Changes to a minibinder against a putative Corynebacterium acyltransferase

Target, a putative Corynebacterium acyltransferase or one domain of it: MKAPDVHLTGRALLNMVPQQVHALYKLRVDVFVNEQRAPFAEIDDIDAHPNTHHLLAYVHPGSGPDYPWGTADPGSPMRLVGTARVFGPAEAQHIGRVCVHPDMRGYGVARKLMDEALEVCRGRAVALDPTTQKAIVKLDAQTYLTDFYQSYGFETVGEEFEVEGVPHVEMHLQLQ

Starting binder, 80 residues: MIRYKLVYSSRNFFDFDFTFDDDDDEVPAIVFVYRYSDGNWFLDPNSLYFFNGAPVTPSEVRLVRREVRKFLRRRGLKLQ

The two are predicted to dock like this:
Amino acid sequence: MKAPDVHLTGRALLNMVPQQVHALYKLRVDVFVNEQRAPFAEIDDIDAHPNTHHLLAYVHPGSGPDYPWGTADPGSPMRLVGTARVFGPAEAQHIGRVCVHPDMRGYGVARKLMDEALEVCRGRAVALDPTTQKAIVKLDAQTYLTDFYQSYGFETVGEEFEVEGVPHVEMHLQLQ
Amino acid sequence: MIRYKLVYSSRNFFDFDFTFDDDDDEVPAIVFVYRYSDGNWFLDPNSLYFFNGAPVTPSEVRLVRREVRKFLRRRGLKLQ
Repeated sequence: MKAPDVHLTGRALLNMVPQQVHALYKLRVDVFVNEQRAPFAEIDDIDAHPNTHHLLAYVHPGSGPDYPWGTADPGSPMRLVGTARVFGPAEAQHIGRVCVHPDMRGYGVARKLMDEALEVCRGRAVALDPTTQKAIVKLDAQTYLTDFYQSYGFETVGEEFEVEGVPHVEMHLQLQ
Repeated sequence: MIRYKLVYSSRNFFDFDFTFDDDDDEVPAIVFVYRYSDGNWFLDPNSLYFFNGAPVTPSEVRLVRREVRKFLRRRGLKLQ
């Protein structure tokens, strides 16, 4: 089975059109709130900060029977299927809200989002100081995802903790 | 005068802001251009909105297509 082409872009929230903001939040709410029942405040003020970079992953619905991973003909609109956000100071950026539409899981969308998020972090660190090797990327991982983040070189920091009854662990990656 | 800013680019995707006049107060429109599986490039019909939520008109789309075709031709790429 062939993985679909994934088209990535990134924008600050205030540089999106209302239709994009709606699609972004519908995806995040459908995954984190409706599917996962995460008890956290899903939409927060970090989303609107001018330095927060929202990654948006699109695919084309197929014109044939293999939706959602088919290629679209020119009359079909692209569909938002994944997102992540990058925020915080250039030397210690955070990645969060990594989510993928259930129909597109297992096809590498989360990996493409993470690869691009790390490139954003790397670019911001280099812009701050082109010679530095000190930049760090941080995230608070739900514990069931630690193996996924470890595959990128993230390491756990400190003890597990609960947020609203859901186990988490802080993870860091030193950028090379 | 129609102008654009390339916000993001990759091997298979271009994300533009377009403005249709030189006024500093003009609200831009978002234009996505993507690479189809056959190697040709297309405008995404769902992108064509201004930041205020209004749709880009058909006459404005024709202007966008002309500028995007020029942009792509300079890179050896073809707009369908």

The target site comprised a strand from His7 to Arg11, neighbouring strand residues including Tyr58 and Met78, the stretch from Asn15 to Gln20, a loop around Pro74, and helical Glu116. The binder met it with five strands and their loops. All structures and binding outcomes here were computed, and none was measured. Changed residues always belong to the binder, and their contact partners to the target. The baseline was the best design so far, initially the starting binder.

Mutant 1 combined Phe32 to Leu, Tyr34 to Phe and Tyr36 to Asp on strand 3. Phe32 had contacted target Thr9, Tyr58 and Met78, Tyr34 had met His7, His60 and Met78, and Tyr36 had grazed Ala72. Against the baseline, it lost heavily on predicted affinity. No reliable pose emerged, leaving the responsible change unknown.

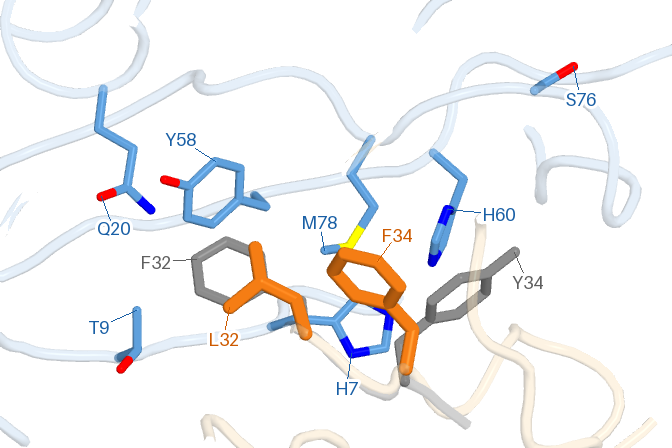
Tyr34 to Phe and Phe32 to Leu on the earlier pose near His7, Tyr58 and Met78, with old side chains gray, new ones orange and target residues blue. Throughout, dashed lines are the polar contacts of just the one model drawn; the text counts only contacts that most of the models share.

Mutant 2 made Val7 to Ile, Phe32 to Lys and Tyr34 to Arg. Val7 had rested against target Arg11, and both rings against Met78. Its computed binding proved far inferior to the baseline's. The pose was uncertain, and two positive charges may have suited the largely nonpolar patch poorly.

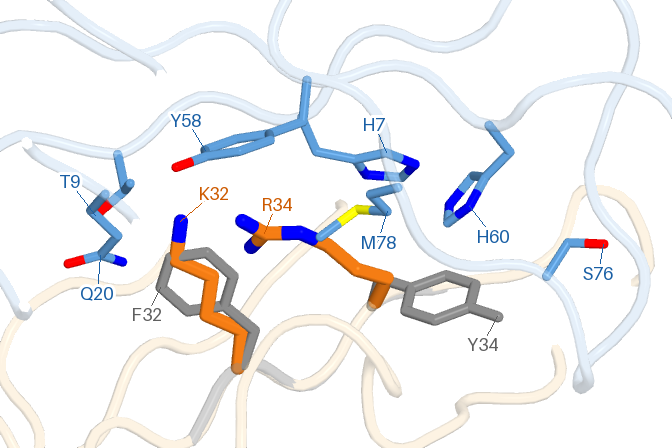
Tyr34 to Arg and Phe32 to Lys on the earlier pose, near target Tyr58, His60 and Met78.

Mutant 3 carried Ile30 to Arg, Tyr34 to His and Arg35 to Gln. Ile30 had contacted target Arg11, Met16 and Val17, Tyr34 had lain against His7, His60 and Met78, and Arg35 had brushed His7. Its modelled affinity seemed much lower. It could not be placed dependably, though repulsion between Arg30 and target Arg11 was plausible.

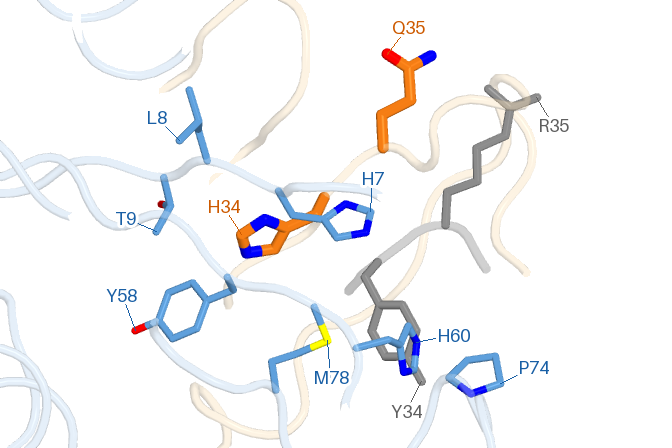
Tyr34 to His and Arg35 to Gln, with target His7, His60 and Met78.

Mutant 4 altered loops with Ser37 to Thr, Asn46 to Pro and Phe51 to Glu. Ser37 had skimmed target Asp5, Asn46 had met Pro77, and Phe51 had covered Asn15 and Val17. It lost badly on predicted affinity, with no trustworthy pose. Proline may have overconstrained its loop.

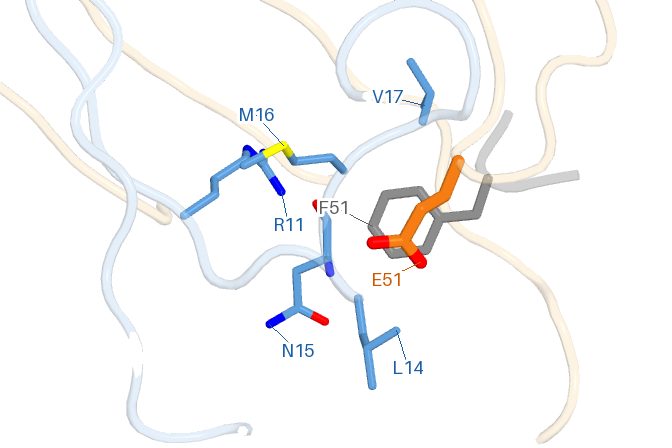
Phe51 to Glu on the earlier pose, near target Asn15 and Val17.

Mutant 5 combined Phe13 to Met, Phe50 to Leu and Phe51 to Pro. Phe13 had spanned target His7, Leu8, Thr9 and Met78, Phe50 had grazed Val17 and Pro18, and Phe51 had met Asn15 and Val17. Computed binding was far inferior. The pose shifted: Met13 kept only His7 and Thr9, Leu50 disengaged, and Pro51 just reached Pro18 and Gln19. New contacts elsewhere apparently could not replace the lost packing.

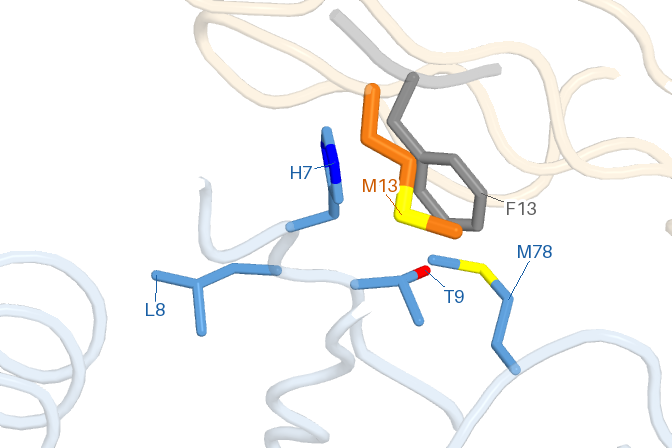
Phe13 to Met, with target His7, Leu8, Thr9 and Met78.

Mutant 6 made Asn12 to Leu, Asp15 to Gly and Arg35 to Lys. Asn12 had hydrogen-bonded to target His7 and the Val6 backbone, Asp15 had bonded to Thr9 and formed a salt bridge with Arg11, and Arg35 had brushed His7. Modelled affinity appeared much lower, and the placement was unreliable. Neither leucine nor glycine could supply those side-chain bonds, a likely cost.

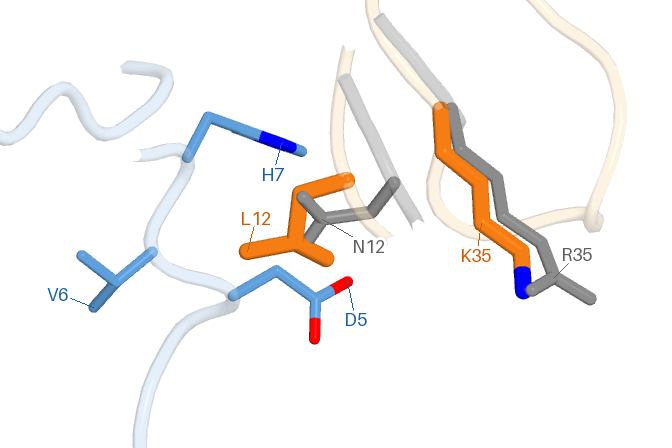
Asn12 to Leu and Arg35 to Lys on the earlier pose, near target Val6 and His7.

Mutant 7 carried Phe13 to Val, Ile30 to Lys and Phe32 to Trp. Both phenylalanines had contacted target Thr9 and Met78, and Ile30 had lain against Arg11, Met16 and Val17. It trailed the baseline widely on predicted affinity. No convincing complex emerged; lost ring contact at 13, positive charge at 30 or bulk at 32 could each have contributed.

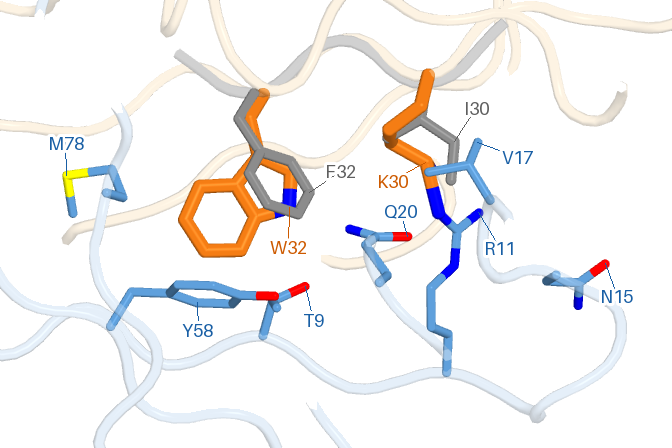
Phe32 to Trp and Ile30 to Lys, with target Arg11, Val17 and Tyr58.

Mutant 8 combined Pro45 to Leu, Tyr49 to Trp and Phe50 to Ile. Pro45 had met target Pro77, Tyr49 had covered Val17 and Gln19, and Phe50 had skimmed Val17 and Pro18. Its computed binding was far inferior. Leu45 made no lasting contact, Trp49 kept only Gln19, and Ile50 grazed Gln19. Binder Phe51 also lost Val17, suggesting that this edge had loosened.

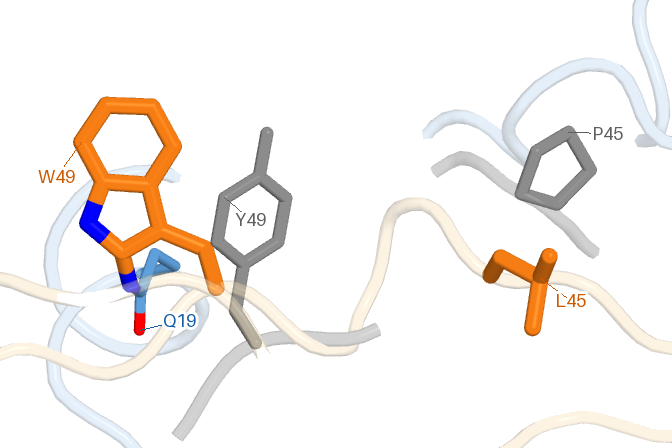
Tyr49 to Trp and Pro45 to Leu with target Gln19, the old binder laid onto the new pose.

Mutant 9 made Tyr8 to Arg, Ile30 to Leu and Phe32 to His. Tyr8 had contacted target Leu8 and Thr9 and hydrogen-bonded to Glu116, while Ile30 had met Arg11, Met16 and Val17, and Phe32 had met Thr9, Tyr58 and Met78. Modelled affinity seemed much lower. Arg8 formed a salt bridge with Glu116 and bonded to the Leu8 backbone, Leu30 touched Val17 and Gln20, and His32 kept only Tyr58. Binder Asn12 lost hydrogen bonds to Val6 and His7, and Val7 left Arg11, perhaps outweighing the new bridge.

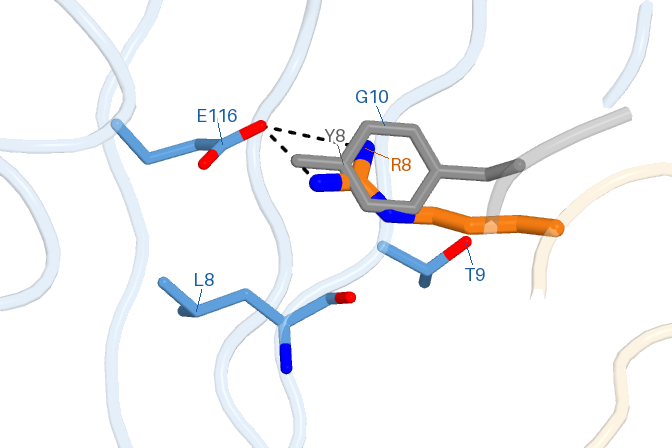
Tyr8 to Arg, with target Leu8, Thr9 and Glu116.

Mutant 10 carried Ile30 to Gln, Asn46 to Gly and Asn52 to Ser. Ile30 had contacted target Arg11, Met16 and Val17, Asn46 had met Pro77, and Asn52 had brushed Pro18. It won on predicted affinity and became the baseline, all three changes included. Gln30 kept Val17, while Gly46 and Ser52 only grazed Pro77 and Pro18, respectively. These sparser contacts did not explain the gain, though neutral, polar glutamine may have suited the surroundings of Arg11.

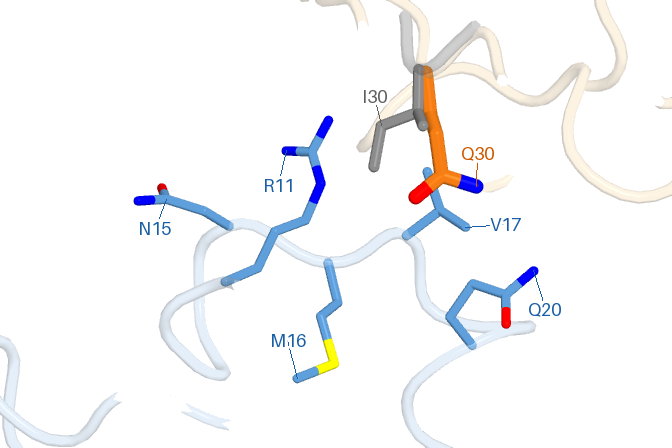
Ile30 to Gln, with target Arg11, Val17 and Gln20.

Mutant 11 combined Asn12 to Trp, Phe42 to Met and Phe50 to Lys. Asn12 had bonded to target Val6 and His7, Phe42 had rested against Pro74, and Phe50 had skimmed Val17 and Pro18. Computed binding was far inferior to the new baseline's, without a dependable pose. Tryptophan probably could not reproduce asparagine's compact hydrogen bonding.

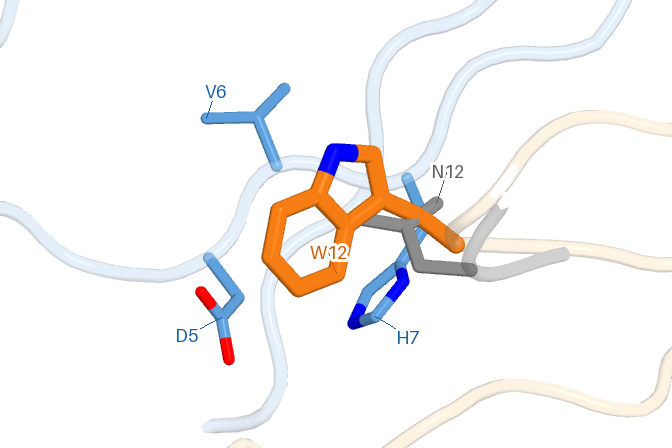
Asn12 to Trp on the earlier pose, near target Val6 and His7.

Mutant 12 made Val7 to Thr, Tyr8 to Val and Phe13 to Val. Val7 had touched target Arg11, Tyr8 had spanned Leu8 to Gly10 and bonded to Glu116, and Phe13 had covered His7 to Thr9 and Met78. Modelled affinity appeared much lower. The pose was unresolved, but short valines probably covered the target strand less well than rings.

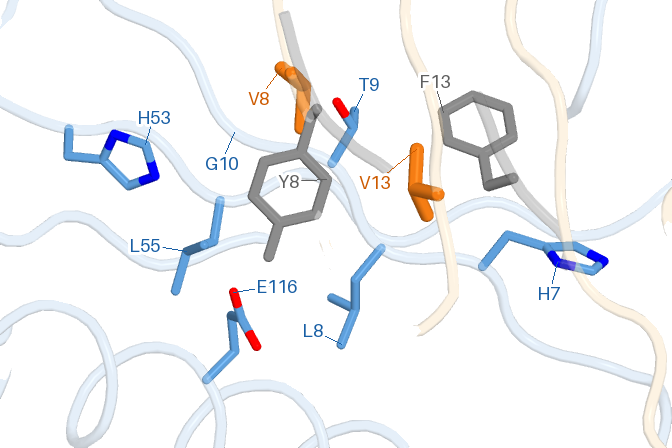
Phe13 to Val and Tyr8 to Val, with target His7, Thr9 and Glu116.

Mutant 13 carried Asp15 to Glu, Asp44 to Met and Ser47 to Thr. Asp15 had engaged target Thr9 and Arg11, Asp44 had bonded to the Met78 backbone, and Ser47 had lacked a consistent partner. It lost heavily on predicted affinity and could not be placed reliably. Removing the Asp44 carboxylate possibly cost a backbone anchor.

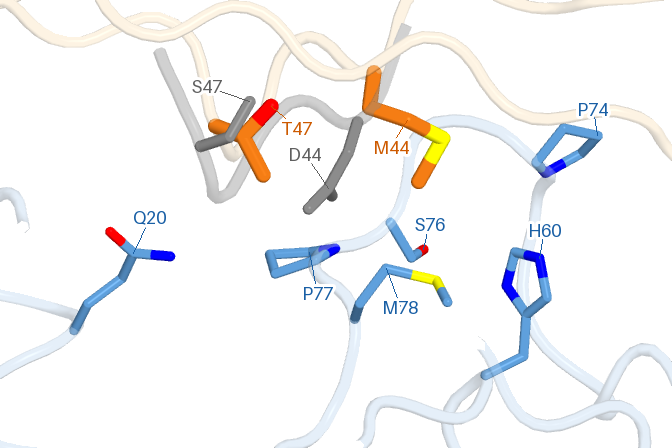
Asp44 to Met and Ser47 to Thr, with target Pro77 and Met78.

Mutant 14 combined Asp15 to Glu, Phe16 to Leu and Gln30 to Lys. Asp15 had bonded to target Thr9 and Arg11, Phe16 had grazed Arg11, and Gln30 had met Val17. Computed binding was far inferior. Glu15 kept both bonds, but Leu16 disengaged, and binder Val7 and Tyr8 lost packing along the target strand. Lys30 sat near Arg11, again suggesting charge repulsion.

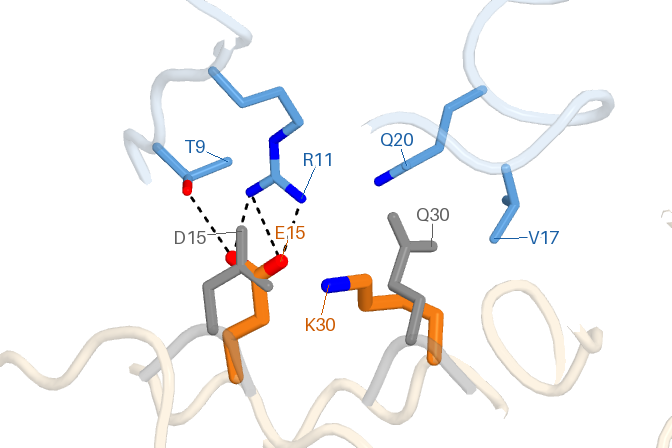
Asp15 to Glu and Gln30 to Lys, with target Thr9 and Arg11.

Mutant 15 made Ser10 to Thr, Phe32 to Leu and Phe51 to Lys. Ser10 had held no stable contact, Phe32 had met target Tyr58 and Met78, and Phe51 had covered Asn15 to Val17. Modelled affinity seemed higher, and all three changes entered the baseline. Thr10 reached Leu8, Leu32 kept Tyr58, and Lys51 hydrogen-bonded to the side chain and backbone of Asn15, despite lying near positive Arg11. Binder Phe13 gained Tyr58, Tyr8 traded Leu8 for His53, and Gln30 traded Val17 for Arg11. The new bonds and packing may have helped, though no change was isolated. Leu32 had also appeared in mutant 1, so its effect evidently depended on context or was masked there.

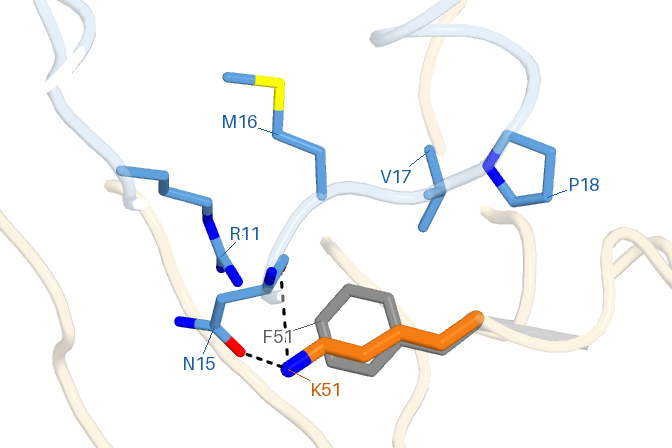
Phe51 to Lys, with target Arg11, Asn15 and Val17.

Mutant 16 carried Tyr8 to Lys, Asn12 to Thr and Asp17 to Glu. Tyr8 had contacted target Thr9, Gly10 and His53 and bonded to Glu116, Asn12 had bonded to Val6 and His7, and Asp17 had paired with Arg11. Against the baseline, it lost badly on predicted affinity. No credible pose emerged, and losing the ring and the amide together may have loosened the hold on the target strand.

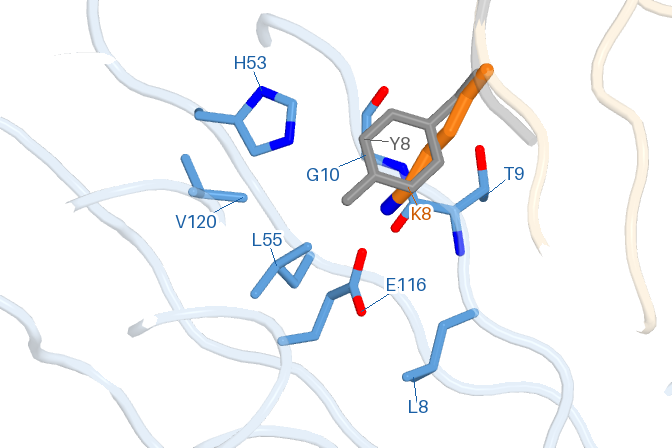
Tyr8 to Lys on the earlier pose, near target Thr9, His53 and Glu116.

Mutant 15 was the best design overall, with a confidently modelled interface and predicted binding far better than the start's. It carried Ser10 to Thr, Ile30 to Gln, Phe32 to Leu, Asn46 to Gly, Phe51 to Lys and Asn52 to Ser.

Final binder: MIRYKLVYSTRNFFDFDFTFDDDDDEVPAQVLVYRYSDGNWFLDPGSLYFKSGAPVTPSEVRLVRREVRKFLRRRGLKLQ

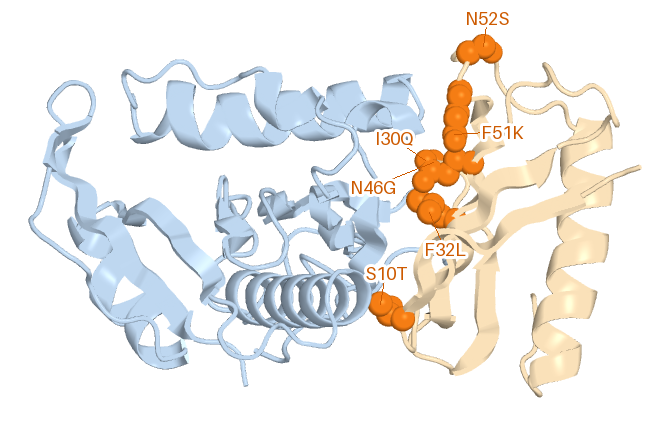
The whole final complex, with the target pale blue, the binder pale orange and side chains differing from the start as orange spheres.

Because changes came in groups, preferences at single positions remained inferences. Along the target's His7 to Arg11 strand, the predictions favored aromatic binder residues Tyr8 and Phe13, hydrogen bonding from Asn12, and acidic Asp15 and Asp17 facing Arg11. Around target His60, Pro74 and Met78, they favored keeping Tyr34, Tyr36, Phe42, Pro45 and the backbone bond from Asp44. Near target Asn15 to Gln20, they favored Tyr49, a hydrogen-bond donor such as Lys51, and neutral Gln30, which bonded to Gln20 in the final model. Leucine sufficed at 32 against target Tyr58. The predictions argued against positive charge at binder position 30, replacing the rings at 8, 13 or 34, and giving up the polar anchors at 12, 15 and 44.